Client: How does a nanobody grip a surface where greasy side chains sit among charged ones? My target is the ribonuclease VapC from Acidobacteriota.

Target: MNNNDVFLIDTSAWILVLRRDAPEKVKALVDQLLARDLAATTDVIFLELLAGSKTEKEFEELKQDLEAVLHFPIIQEFWIKAARLYFALRRKGITVPTIDVLIATIAIENGAGVVHADQHFDMLSQHTELKTRNLLQVV

Starting nanobody: QVQLVESGGGLVQAGGSLRLSCAASGFTVSSTSMAWYRQAPGKEREWVAAIMRRSSRQKYADSVKGRFTISRDNAKNTVYLQMNSLKPEDTAVYYCYVFYDGPYWGQGTQVTVSA

Predicted structure:
Amino acid sequence: MNNNDVFLIDTSAWILVLRRDAPEKVKALVDQLLARDLAATTDVIFLELLAGSKTEKEFEELKQDLEAVLHFPIIQEFWIKAARLYFALRRKGITVPTIDVLIATIAIENGAGVVHADQHFDMLSQHTELKTRNLLQVV
Amino acid sequence: QVQLVESGGGLVQAGGSLRLSCAASGFTVSSTSMAWYRQAPGKEREWVAAIMRRSSRQKYADSVKGRFTISRDNAKNTVYLQMNSLKPEDTAVYYCYVFYDGPYWGQGTQVTVSA
Repeated sequence: MNNNDVFLIDTSAWILVLRRDAPEKVKALVDQLLARDLAATTDVIFLELLAGSKTEKEFEELKQDLEAVLHFPIIQEFWIKAARLYFALRRKGITVPTIDVLIATIAIENGAGVVHADQHFDMLSQHTELKTRNLLQVV
Repeated sequence: QVQLVESGGGLVQAGGSLRLSCAASGFTVSSTSMAWYRQAPGKEREWVAAIMRRSSRQKYADSVKGRFTISRDNAKNTVYLQMNSLKPEDTAVYYCYVFYDGPYWGQGTQVTVSA
């Protein structure tokens, strides 16, 4: 699959853009991805974002929003691919949370990038073919 | 309860066409994005095509672009995959996929393309 212009929107990016004080440029970037059907999600992001909801209303609104975008399933082989990537990074002295490695693996296997607000994805992009867009660097 | 039932598979000669159907129940196909995947013997399941909820925009894997068309009929609550110019490498079990309160797969329909 070639999703060169599609981005998985990481949990950290969602949290940032949902803040009341989110910079307008950051909101606009994510809104444009959503409007153009260039945003994707996956099971672990669905889990993390919904589990962190503070109210039933927020839970239901986020669920509906996430169900409306492209969804990359976790194909069975991705678990081993993520484990091998994590193992290889650790042998180089690079420690990144296993969930971020899984998200990166899902994005790579679908030919997609990751939009994020978490330095771990910058580290992943330096050591893998992962393409990233760091929202903390949008001015 | 969410259910997906694929149909329309079969044996076809290279260069031929088939139309797959995915009949959905327990949700409306217009309320979510839907996708087709395929799995050839001894290979991993791979994405083929998707149709987006809001725009009805279609996306395709490079290997099928220009040959396959995904569409939906909201009145019949059904998603289609029109497959033209079929090649032996398109031989696989084809699965319909949706994420709606969780991941759901159909049982699959076999497509066999003979040389």

Consultant: It has to cover the nonpolar patches while accommodating the charges beside them. Here the binder's CDR2 lies by the target's Asp37 and Leu70, and CDR3 by its Phe46, Glu67, His71 and Pro73. Numbering is sequential along each chain, not an antibody scheme. Every structure and outcome here is predicted, and none is measured.

Client: Each candidate is compared with the parent, the best design so far. What does D101G+P103S do?

Consultant: It ranks far better and becomes the parent. In CDR3, Asp101 forms a salt bridge with the target's Lys63 but sits near its like-charged Glu67. Glycine gives up both and keeps the backbone hydrogen bond to Glu67. Ser103 hydrogen-bonds to the target's Asp43, which proline only grazes. Less repulsion and a new bond may both help, but their shares cannot be separated.

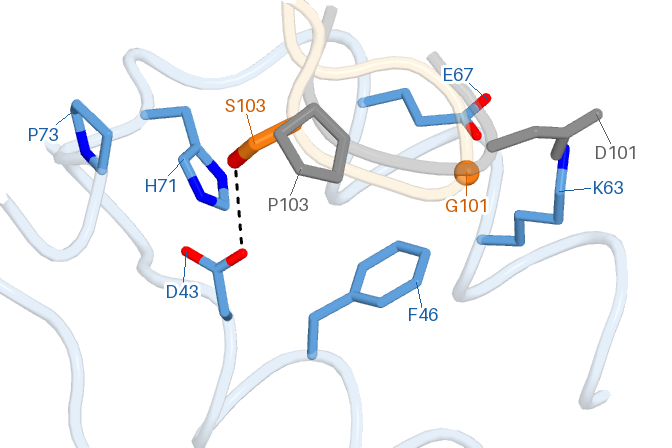
D101G+P103S near the target's Asp43, Lys63 and Glu67, with old side chains gray, new ones orange and target residues blue. These views use one predicted model apiece and draw its polar contacts as dashes; only those that persist from model to model count as bonds in the text.

Client: What about F99Y in CDR3?

Consultant: The predicted effect is strongly negative. Tyrosine still rests against the target's Phe46 and His71, but the binder's Ser33 loses its hydrogen bond to the backbone of target Ala68. The added hydroxyl may fit poorly and nudge the binder.

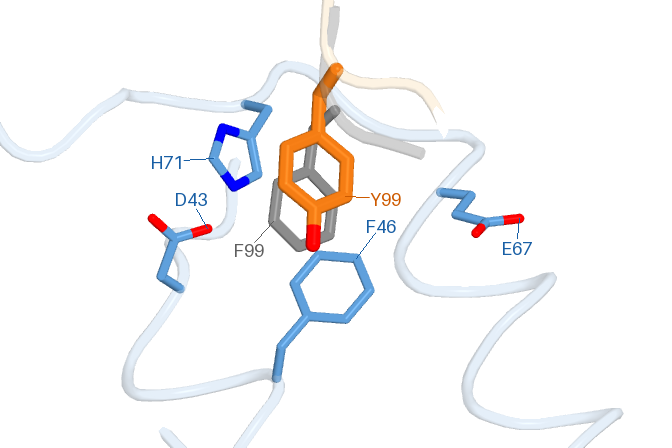
F99Y beside the target's Asp43, Phe46, Glu67 and His71.

Client: And S55G in CDR2?

Consultant: It ranks about level, so the parent stays. Ser55 only brushes the target's Asp37 in this parent, and glycine makes no lasting contact, so there seems little to lose.

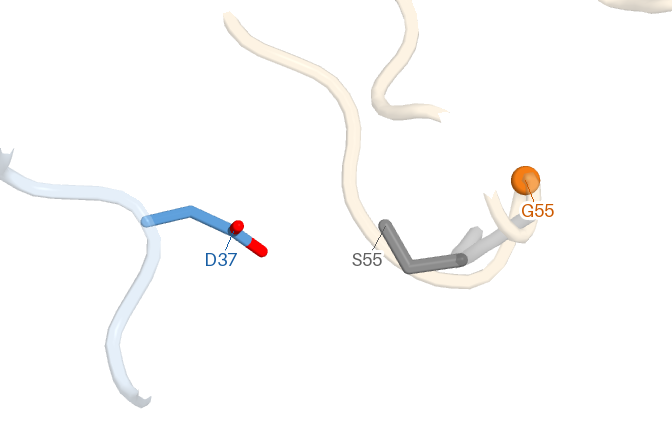
S55G beside the target's Asp37.

Client: How does A50F in CDR2 fare?

Consultant: Far worse than the parent. Alanine hardly reaches the target's Leu70, whereas phenylalanine presses against its Val6, Leu70 and Phe72. However, the binder shifts, and its Ser33 loses the bond to target Ala68. The ring probably finds room only by displacing the binder, so extra nonpolar contact need not be a gain.

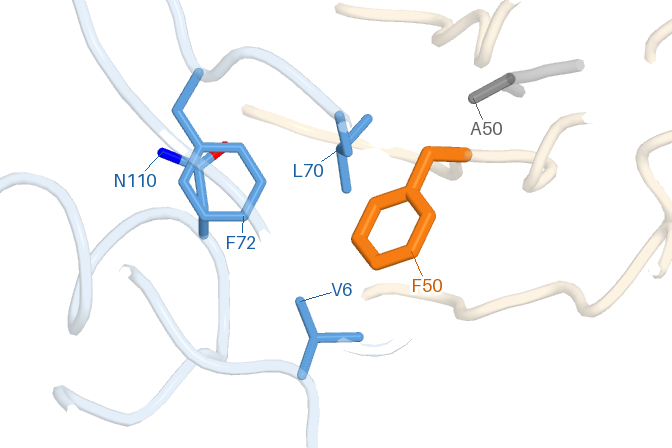
A50F among the target's Val6, Leu70, Phe72 and Asn110.

Client: What happens with F99D?

Consultant: It ranks far worse, and the binder has no reliable placement. The change removes the ring lying against the target's Phe46 and His71. It also puts a negative charge near the target's Asp43 and Glu67, which plausibly adds repulsion.

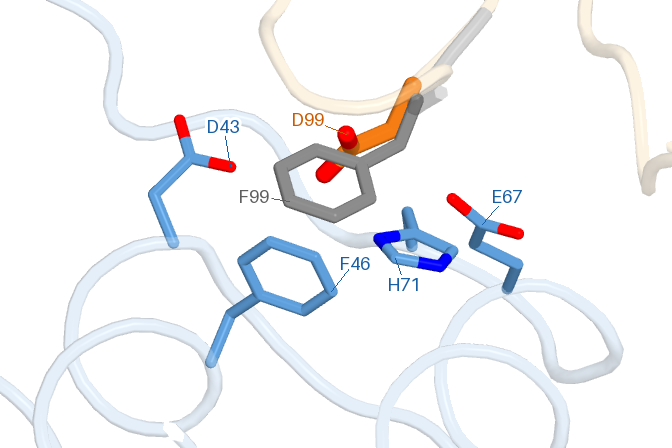
F99D with the target's Asp43, Phe46, Glu67 and His71.

Client: And S103R in CDR3?

Consultant: The predicted effect is sharply negative, with no trustworthy pose. Serine hydrogen-bonds to the target's Asp43. Arginine could in principle pair with that acid, but may be too long for the space.

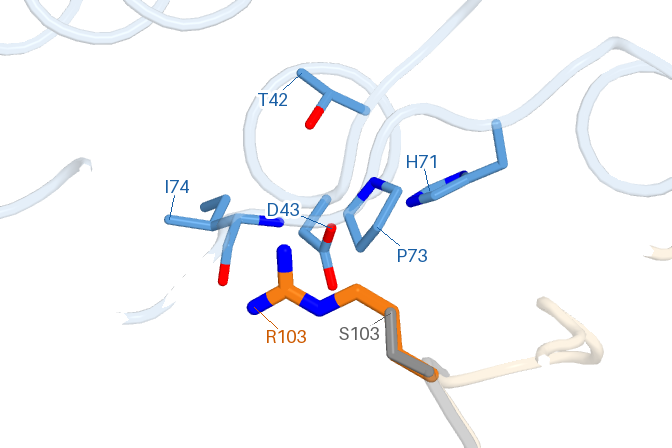
S103R laid onto the parent's pose, near the target's Thr42, Asp43 and His71.

Client: What does M52I do in CDR2?

Consultant: It ranks better and is the new parent. Both side chains lie against the target's Asp37 and Leu70, so the visible gains are nearby. The binder's Ser33 now bonds to the backbone of target Val69, while its Arg54 meets target Leu34 and makes a backbone bond with Ala68. The stiffer, branched isoleucine may seat the loops more snugly.

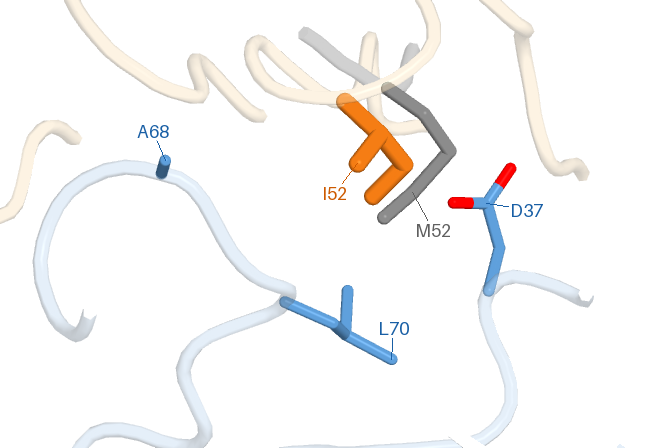
M52I beside the target's Asp37, Ala68 and Leu70.

Client: How about R57N in CDR2?

Consultant: The predicted effect is neutral, and the change is not kept. Arg57 makes a salt bridge with the target's Asp37 and a hydrogen bond to the backbone of its Ala35. Asparagine replaces these with a hydrogen bond to Asp37, suggesting that a neutral polar partner can suffice.

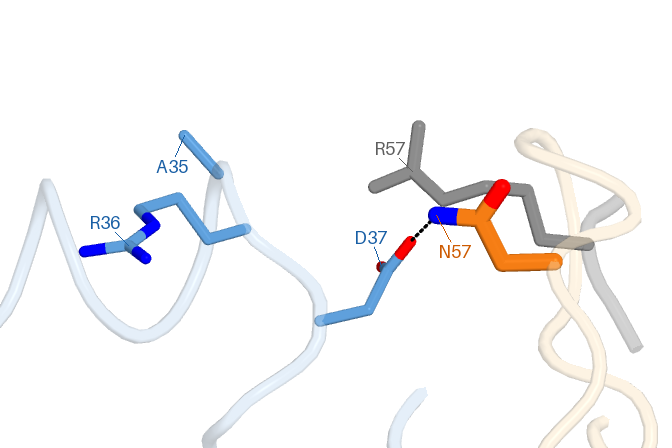
R57N near the target's Ala35, Arg36 and Asp37.

Client: And F99V+Y100R in CDR3?

Consultant: That candidate ranks far worse and has no dependable pose. Phe99 touches the target's Asp43, Phe46, Glu67 and His71, while Tyr100 only skims Glu67. Valine is probably too small to replace the ring, though the arginine could also be responsible.

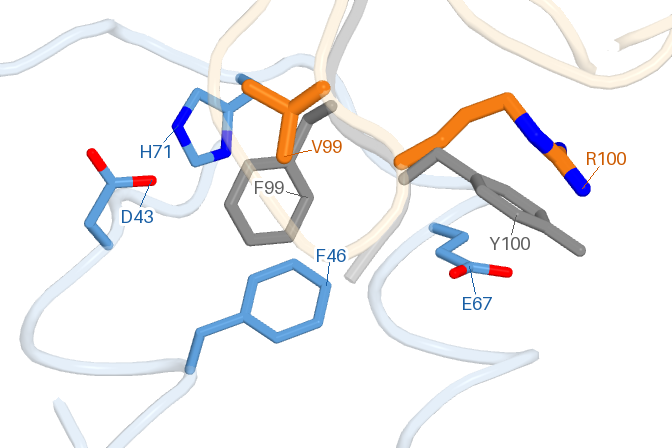
F99V+Y100R near the target's Asp43, Phe46, Glu67 and His71.

Client: What does F99Y do with Ile52 in place?

Consultant: Its predicted effect is strongly negative here too. Tyrosine keeps the target's Phe46 and His71 but loses contact with its Asp43 and Glu67. The binder's Ser33 also loses its bonds to target Ala68 and Val69, so the disturbance seems to spread beyond CDR3.

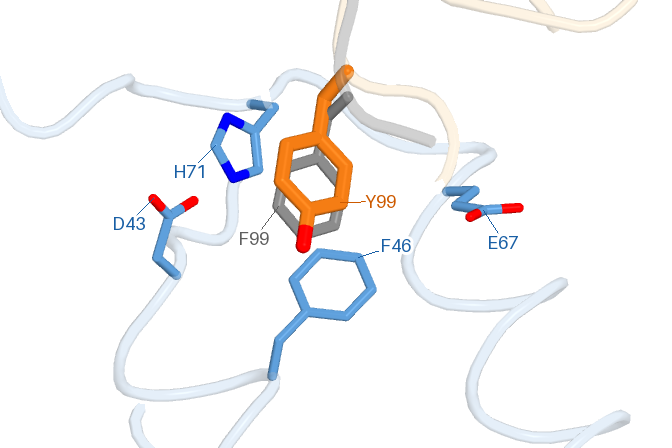
F99Y in the Ile52 parent, with the target's Asp43, Phe46, Glu67 and His71.

Client: What about Y97N in CDR3?

Consultant: It ranks far worse, leaving the binder's position uncertain. Tyr97 hydrogen-bonds to the target's His71 and lies against both that residue and Pro73. Asparagine can form hydrogen bonds too, but presumably lacks the reach and flat surface to do both jobs.

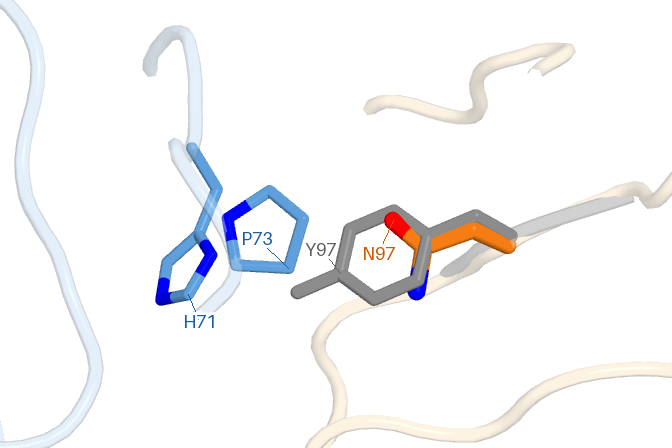
Y97N laid onto the parent's pose, beside the target's His71 and Pro73.

Client: And T32V in CDR1?

Consultant: The predicted effect is positive, and this candidate becomes the parent. Valine swaps a hydroxyl for a methyl at nearly the same size. Both residues make only glancing contact with the target's Glu67, so the contacts do not explain the gain.

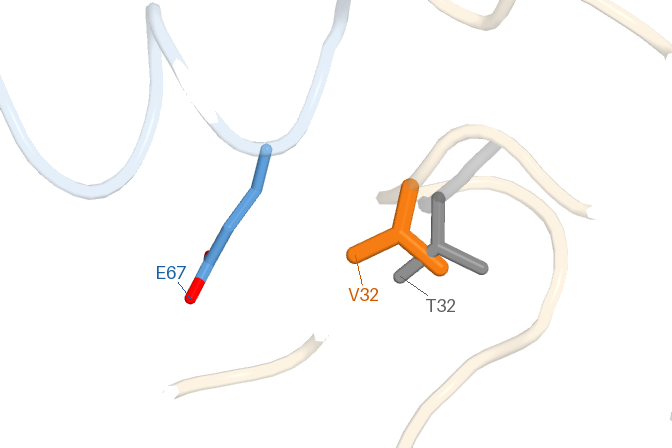
T32V near the target's Glu67.

Client: How does S55V fare?

Consultant: It ranks far worse. In this parent Ser55 hydrogen-bonds to the target's Asp37, whereas valine has no stable contact. The binder's Arg54 also loses hold of target Ala68, and its Arg57 of target Ala35. Since glycine is tolerated in an earlier parent, the trouble may be branched bulk distorting the loop more than the missing hydroxyl.

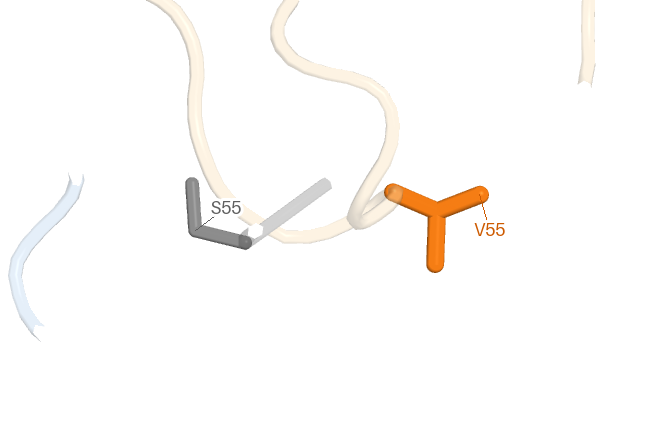
S55V with the old binder laid onto the new pose, and no target residue close enough to draw.

Client: What does I52M do?

Consultant: The reversal ranks worse, so isoleucine stays. Methionine still touches the target's Asp37 and Leu70, but the binder's Ser33 loses its bonds to target Glu67 and Val69, and its Arg54 leaves target Leu34. This supports the idea that isoleucine helps position its neighbors.

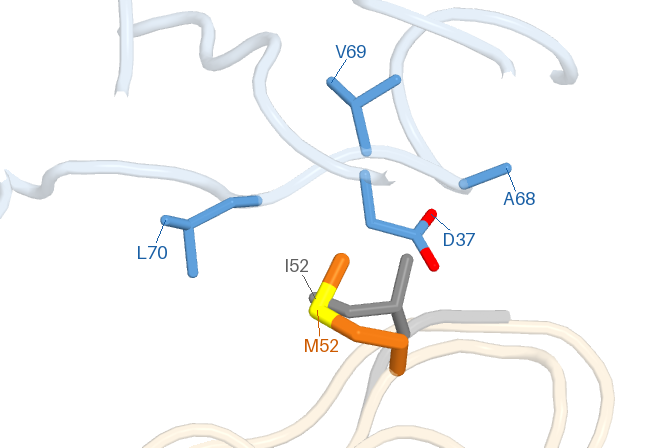
I52M with the target's Asp37, Ala68, Val69 and Leu70.

Client: And F99Y with Val32 present?

Consultant: Once more the predicted effect is strongly negative. The ring keeps the target's Phe46 and His71 but loses its Asp43. Backbone bonds from the binder's Ser33 to target Glu67 and from its Arg54 to target Ala68 also disappear. Across these parents, the site appears to prefer an unsubstituted ring.

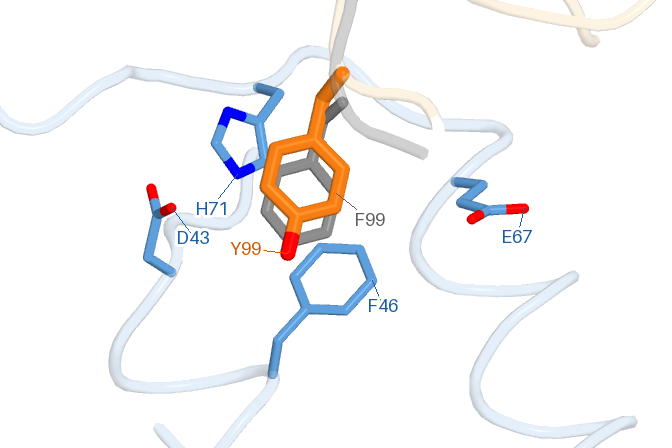
F99Y in the Val32 parent, with the target's Asp43, Phe46, Glu67 and His71.

Client: What about Y97S+G101L?

Consultant: It ranks far worse, with no credible placement. Serine removes the ring against the target's His71 and Pro73, while leucine adds bulk where the binder's backbone bonds to target Glu67. Losing Tyr97 could be enough, given Y97N, but the two effects cannot be disentangled.

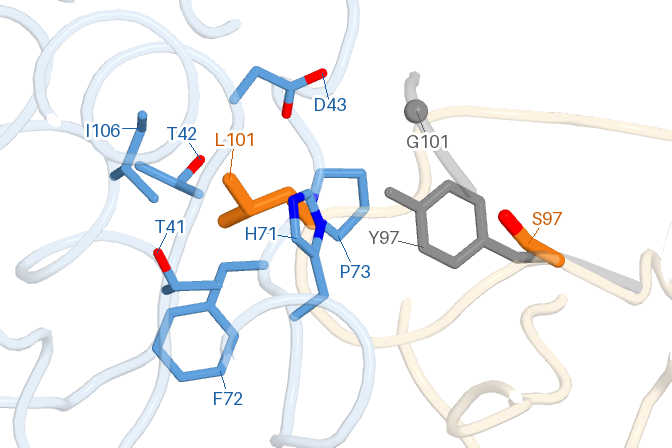
Y97S+G101L laid onto the parent's pose, near the target's Asp43, His71 and Pro73.

Client: Which design is best overall?

Consultant: The one carrying T32V+M52I+D101G+P103S. It ranks far better than the start, and its interface is predicted with confidence.

Final nanobody: QVQLVESGGGLVQAGGSLRLSCAASGFTVSSVSMAWYRQAPGKEREWVAAIIRRSSRQKYADSVKGRFTISRDNAKNTVYLQMNSLKPEDTAVYYCYVFYGGSYWGQGTQVTVSA

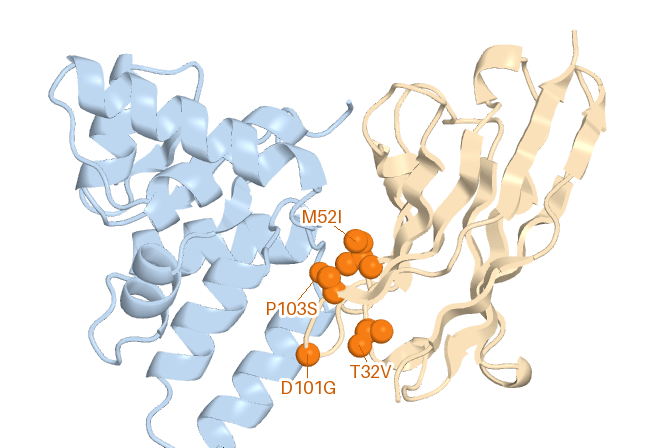
The final complex, with the target pale blue, the binder pale orange and side chains that differ from the start as orange spheres.

Client: So what does this target want from a binder?

Consultant: The predictions favor two aromatic anchors in CDR3: Phe99 against the target's Phe46 and His71, and Tyr97 against its His71 and Pro73. They favor small residues nearby, with Gly101 and Ser103, introduced as a pair, bonding to the target's Glu67 and Asp43.

In the other loops they favor branched, nonpolar Ile52 against the target's Leu70, and Val32 for reasons that remain unclear. The better designs also keep the binder's Ser33 and Arg54 bonded to the target's backbone around Ala68. Near the target's Asp37, binder position 55 suits serine or glycine, and 57 accepts arginine or asparagine.

The predictions argue against tyrosine or aspartate at binder position 99, losing the ring at 97, and crowding the interface with phenylalanine at 50, valine at 55 or arginine at 103.